User: Here are arsenate reductase from Nonomuraea and a minibinder designed against it. How does the binder sit?

Target: MEIWINPACSKCRSALSVLDAEAAEYTVRRYLDDPPDEAEIREVLTRLGLEPWDIARTGEARAAELGMDAWPRDAQTRDRWICALAEHPILIQRPIITADDGSAVIGRSEEAVRDALSRPSPGDAGA

Starting binder: NGGGGSSSEERRRRRMRELDREFERYRRKIERLIERYEREIRSGELGEKLRKFKEKFENLMKKDDDVFLDELLYELERIYREYKAQ

The predicted pose of the binder on its target:
């Protein structure tokens, strides 16, 4: 299990507190210091079951400067969104919790963090 | 999992204290930059943007829930970059 942390984000500290209370084993990634490239963002989106615009912080000044609120949210612009997240990792929603079973969550609530802890072994996501 | 002789619980508590200190460093940096930029940007459209930013920042600090100091810092520095580019 890996958790992506931004120390400037209060939700990241909340998620760590839940993991620690459950004695979870995890590694911390400071993703602004060790940013994901486009390939890793694609992998994380697959693990989350989300699209890049679902994890982009479009309400913030950095996104407004890029004009992202005007970008279409479709197959033709998907790579543009992924490129923007790789170039501007501050726009990535946090914390992201990735599990060894190939799943992931956005850990912005205690329920979401505990959901990551309850994920079954690989293969259970099949039909 | 860090190296060293500390227990896992002690490492977790130390990490949490360090994250709290980092959060406070962001907060104080923003406060210092607001004071500095207020002395340089006194009027006009960018002066109004700075005043609105300060009010937003102060309101967010009072609530202390779901705070994004990294985006606030970026927004503040963008105002100053626009000022210097004029």
């Amino acid at each position: 299990m890996e958790i992506w942390i931004n120390p400037a984000c209060s939700k990241c500290r909340s998620a760590l507190s839940v993991l620690d209370a459950e004695a979870a084993e995890y590694t911390v990634r400071r993703y602004l210091d060790d940013p994901p490239d486009e390939a890793e963002i694609r992998e994380v989106l697959t693990r989350l079951g989300l699209e890049p615009w679902d994890i982009a912080r479009t309400g913030e000044a950095r996104a407004a400067e890029l004009g992202m609120d005007a970008w279409p949210r479709d197959a033709q612009t998907r790579d543009r969104w992924i490129c923007a997240l790789a170039e501007h990792p501050i726009l990535i929603q946090r914390p992201i919790i990735t599990a060894d079973d190939g799943s992931a969550v956005i850990g912005r609530s205690e329920e979401a963090v505990r959901d990551a802890l309850s994920r079954p072994s690989p293969g259970d996501a099949g039909a | 999992n860090g190296g060293g002789g500390s227990s896992s619980e002690e490492r977790r508590r130390r990490r949490m204290r360090e994250l709290d200190r980092e959060f406070e460093r962001y907060r104080r940096k923003i406060e210092r930059l607001i004071e500095r930029y207020e002395r340089e940007i006194r009027s006009g459209e960018l002066g109004e943007k700075l005043r609105k930013f300060k009010e937003k920042f102060e309101n967010l600090m009072k609530k202390d829930d779901d705070v994004f100091l990294d985006e606030l810092l970026y927004e503040l520095e963008r105002i100053y970059r626009e000022y210097k580019a004029q």

Model: Its first helix lies across target Pro7, Ala8 and Arg13. A loop hydrogen-bonds to target Ser10, and the third helix reaches target Ala61, Glu65 and Arg94. Every structure and binding outcome here is computed, not measured.

User: Should the binder mutant p.Phe23Asp be considered a downgrade?

Model: Yes, a predicted downgrade, with no reliable pose. Phe23, in the first helix, packs against target Ala8 and Arg13. A short, charged aspartate probably cannot replace that broad nonpolar surface.

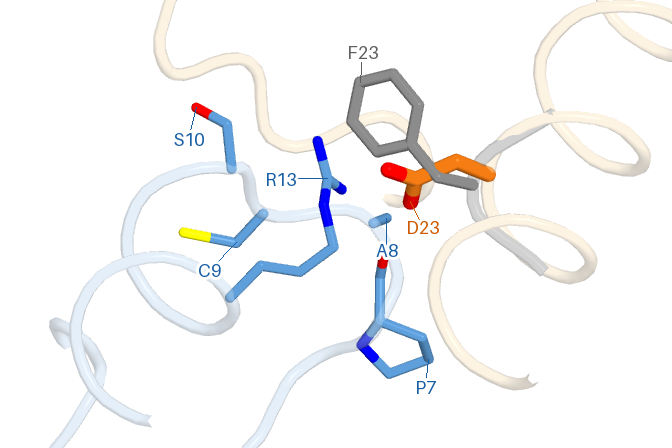
p.Phe23Asp overlaid on the earlier pose, old side chain gray and new orange, with target residues including Ala8 and Arg13 in blue. Here and below, any dashes link polar atoms that lie close in one sampled model; the text follows the consensus of the predictions, so the two can differ.

User: What consequence does p.Tyr74Arg have for binding?

Model: Predicted binding weakens, and the pose becomes uncertain. Third-helix Tyr74 packs on target Ala61 and Arg62 and hydrogen-bonds to Arg62 and Glu65. Arginine lacks the ring and may be repelled by target Arg62.

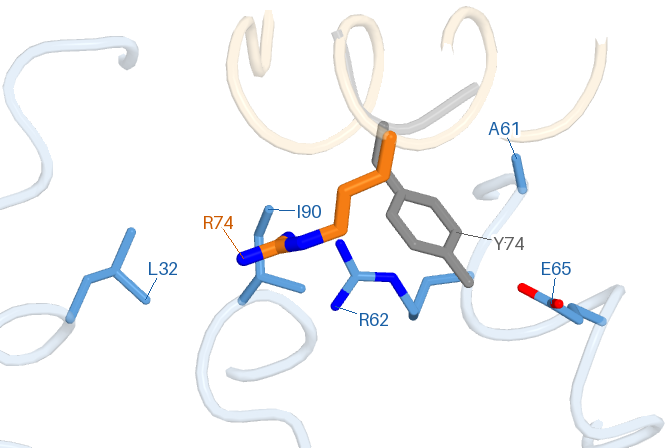
p.Tyr74Arg overlaid on the earlier pose, near target Ala61, Arg62 and Glu65.

User: Does p.Phe23Leu/p.Glu71Lys improve or worsen binding?

Model: It is predicted to worsen it, leaving no dependable pose. Lysine could relieve the like-charge pairing of third-helix Glu71 with target Glu60, while leucine offers target Ala8 and Arg13 less surface. Either substitution could be responsible.

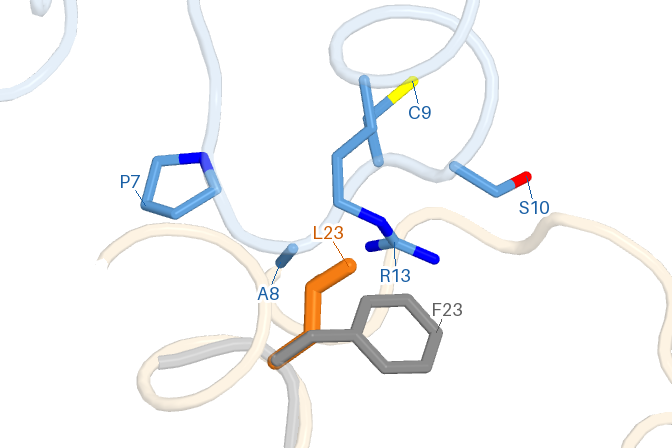
p.Phe23Leu overlaid on the earlier pose, near target Ala8 and Arg13.

User: How does p.Leu19Asp bind compared with the running best?

Model: More weakly in the prediction, without a settled pose. First-helix Leu19 rests on target Ile5 and Pro7, a nonpolar patch where burying a carboxylate is probably costly.

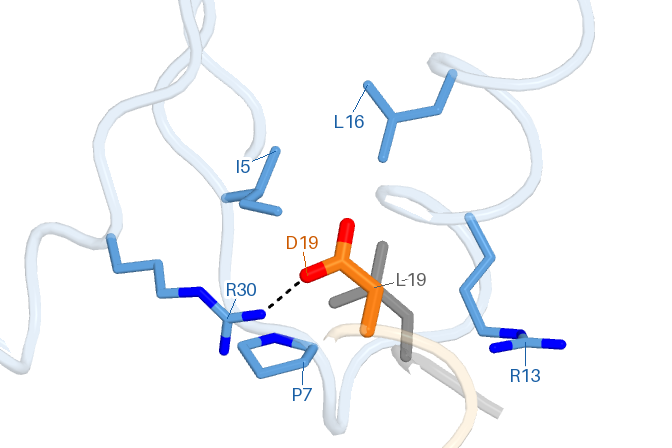
p.Leu19Asp beside target Ile5 and Pro7.

User: Rate p.Arg12Met/p.Val67Phe as a modification.

Model: Most likely harmful, by prediction, and the placement is unclear. Methionine cannot keep first-helix Arg12's salt bridge to target Asp20. Phenylalanine might crowd the loop where Val67's backbone bonds to target Ser10. The two effects cannot be separated.

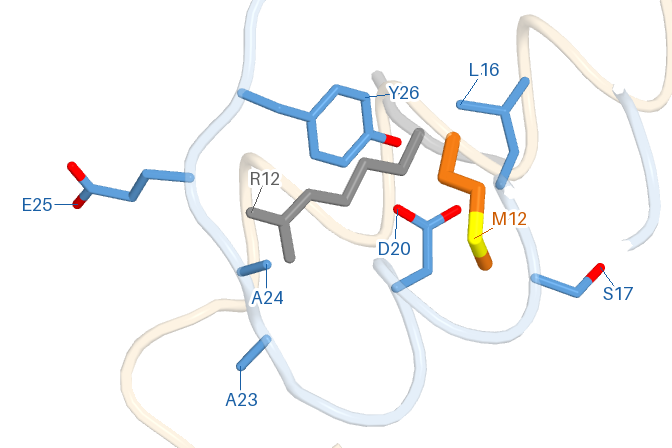
p.Arg12Met overlaid on the earlier pose, near target Asp20 and Glu25.

User: Is p.Leu19Ala a downgrade?

Model: Yes, a computed downgrade, with no trustworthy pose. Alanine is nonpolar but probably too short to reach target Ile5 and Pro7. Together with the aspartate mutant, this suggests the position needs hydrophobic bulk.

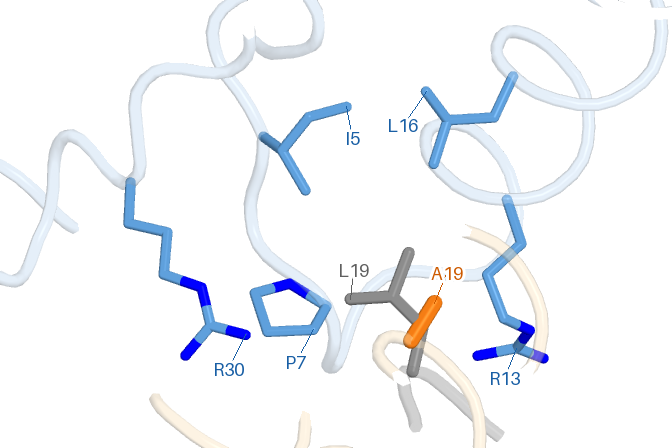
p.Leu19Ala beside target Ile5 and Pro7.

User: What does p.Asp65Glu/p.Glu71Val do to binding?

Model: Modelled binding weakens, and no clear pose emerges. The binder's loop residue Asp65 only grazes target Ser10 and Lys11, while Glu71 lies against target Glu60. Both mutants that remove Glu71's charge fare worse, but each carries a second substitution.

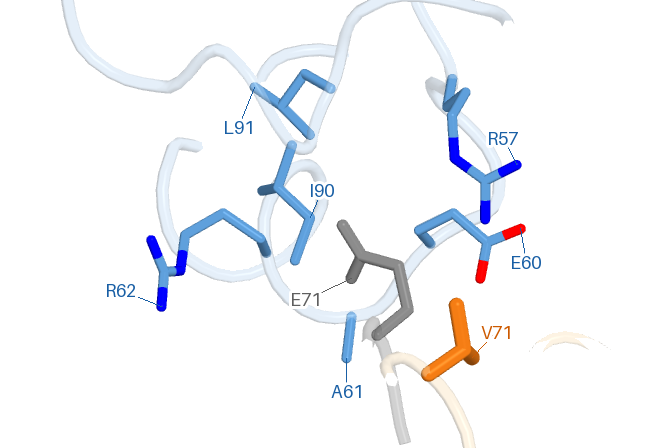
p.Glu71Val near target Arg57, Glu60 and Ala61.

User: Does p.Tyr26Ser/p.Glu75Lys help or hurt?

Model: It is expected to hurt, with the pose left in doubt. First-helix Tyr26 covers target Ala8, and third-helix Glu75 leans on target Ala61. Lost ring packing or the charge reversal could explain it.

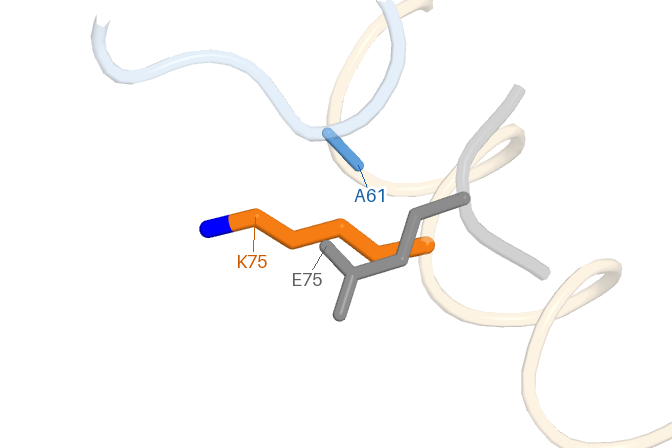
p.Glu75Lys beside target Ala61.

User: Describe how p.Asn1Val binds relative to the running best.

Model: About equally, as modelled. Neither residue at the binder's N-terminal tip makes lasting contact with the target. The starting design remains the running best.

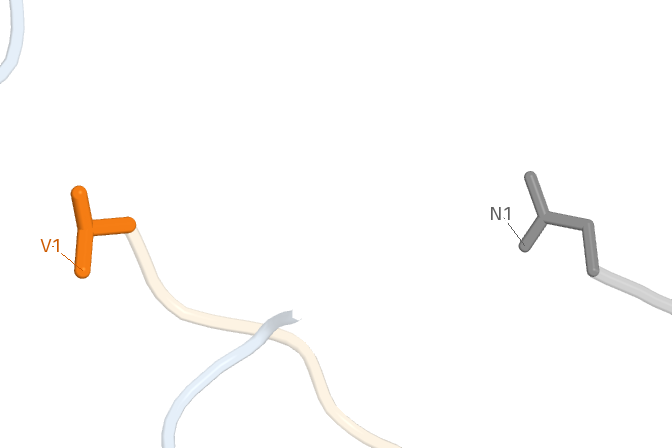
p.Asn1Val, with the old binder overlaid on the new pose and no target residue close enough to draw.

User: How would you rate p.Leu19Ile/p.Val67Ile?

Model: Beneficial in the prediction, making it the running best. Ile19 packs on target Pro7 and Arg13 instead of Ile5 and Pro7. Ile67 keeps the backbone bonds to target Ser10 and adds packing there. Binder Leu69 and Tyr74 also gain packing on target Ala8 and Glu65, respectively. The fit may be snugger, though neither substitution can be credited alone.

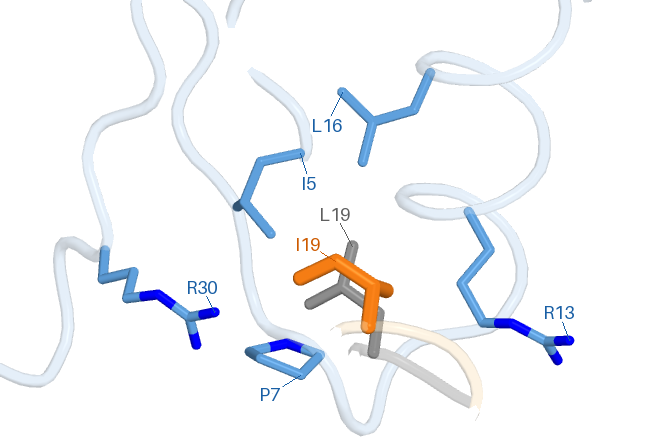
p.Leu19Ile among target Ile5, Pro7 and Arg13.

User: Would p.Phe68Asn count as a downgrade?

Model: No, a large predicted upgrade, and it is carried forward. In the loop, Phe68 packs against target Arg57, Glu60, Ile90 and Arg94. Asn68 instead hydrogen-bonds to Arg94, and binder Glu71 gains salt bridges to target Arg57 and Arg94. This charged patch seems to prefer a small polar residue, perhaps because the ring obstructs those pairings.

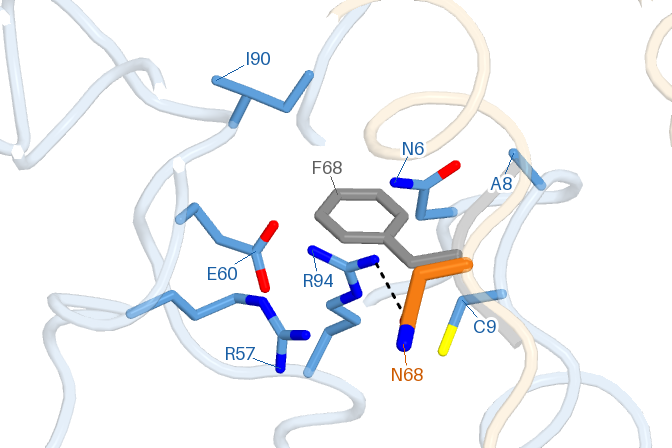
p.Phe68Asn among target Arg57, Glu60, Ile90 and Arg94.

User: What effect does p.Phe57Tyr have?

Model: Predicted binding strengthens, so this substitution joins the running best. Neither ring at this second-helix position steadily touches the target. Binder Asp65 gains a salt bridge to target Lys11, but the contacts do not explain how the added hydroxyl brings that about.

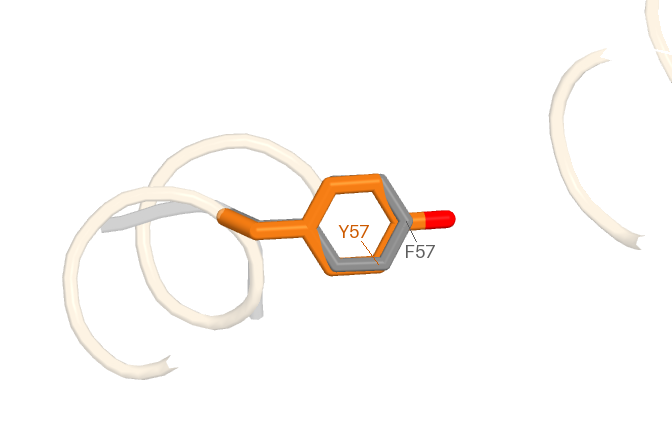
p.Phe57Tyr, with no target residue close enough to draw.

User: Does p.Ile67Ser improve or worsen binding?

Model: It greatly worsens predicted binding. Ser67 keeps the backbone bonds to target Ser10 and even adds a hydrogen bond. Elsewhere, binder Arg12 loses packing on target Ala23, Arg15 its hydrogen bond to target Tyr26, and Glu71 its bridge to target Arg57. A branched hydrophobic side chain may hold the loop in a shape the wider interface needs.

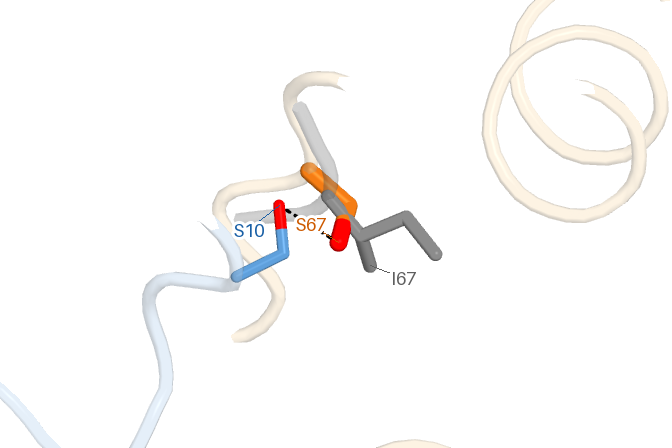
p.Ile67Ser beside target Ser10.

User: How does p.Asp66Leu/p.Arg78Gln compare with the running best?

Model: It is modelled to bind far more weakly, with no credible pose. Loop residue Asp66 forms a salt bridge with target Arg108, and third-helix Arg78 forms one with target Glu65. Neutral replacements can make neither, though each one's share of the loss is unknown.

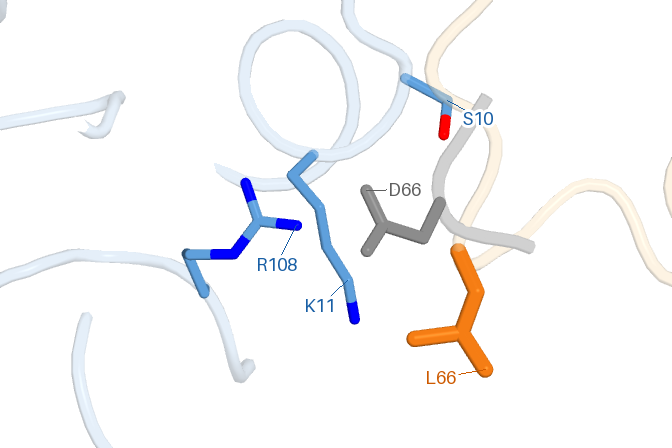
p.Asp66Leu near target Ser10, Lys11 and Arg108.

User: Rate p.Arg15Glu as a modification.

Model: Most likely neutral, by prediction. This first-helix position keeps its packing on target Val28 and trades contact with target Tyr26 for a salt bridge to target Arg30. Binder Arg12, Ile19 and Ile67 shift their packing too. Gains and losses apparently cancel, and Arg15 stays.

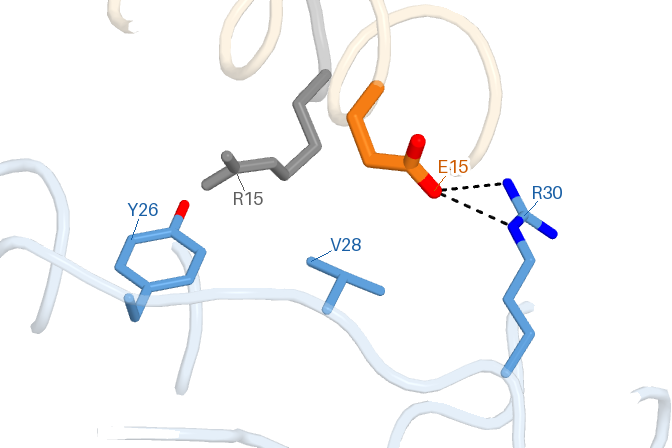
p.Arg15Glu near target Tyr26, Val28 and Arg30.

User: Is p.Glu48Arg a downgrade?

Model: No, essentially a lateral move in the prediction, and it is not retained. Neither residue makes steady target contact from this second-helix site, so its charge probably matters little.

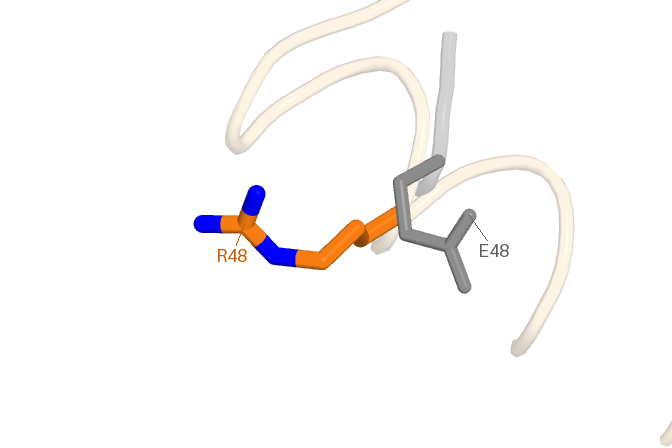
p.Glu48Arg, with no target residue close enough to draw.

User: Which design is best overall, and what does this target want?

Model: The best carries p.Leu19Ile/p.Phe57Tyr/p.Val67Ile/p.Phe68Asn. It is predicted to bind far better than the start, with a confidently modelled interface.

Final binder: NGGGGSSSEERRRRRMREIDREFERYRRKIERLIERYEREIRSGELGEKLRKFKEKYENLMKKDDDINLDELLYELERIYREYKAQ

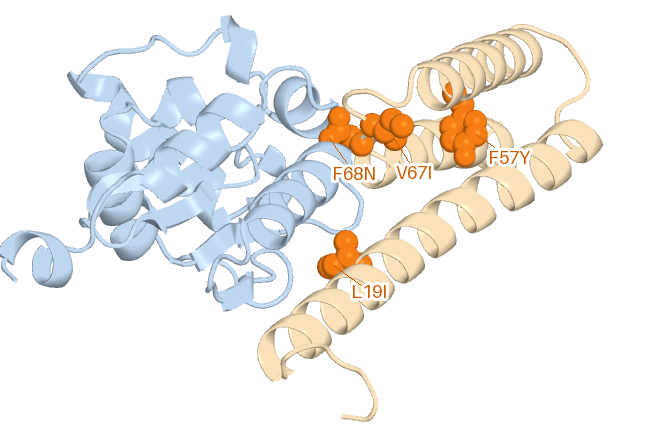
The final complex, target pale blue and binder pale orange, with side chains that differ from the start as orange spheres.

The predictions favor nonpolar bulk over target Pro7, Ala8 and Arg13, supplied by binder Ile19 and Phe23. In the loop, they favor a branched hydrophobic residue at binder position 67, its backbone bonded to target Ser10, and a small polar one at 68 facing target Arg94. They also favor Tyr74 against target Ala61, Arg62 and Glu65 and, for unclear reasons, Tyr57 away from the interface.

The best model pairs binder Asp65, Asp66, Asp70 and Glu71 with target Lys11, Arg108, Arg94 and Arg57, and binder Arg78 with target Glu65, although no mutant tests these bridges singly. On these predictions, avoid alanine or aspartate at binder position 19, aspartate at 23, serine at 67, a bulky ring at 68 and arginine at 74.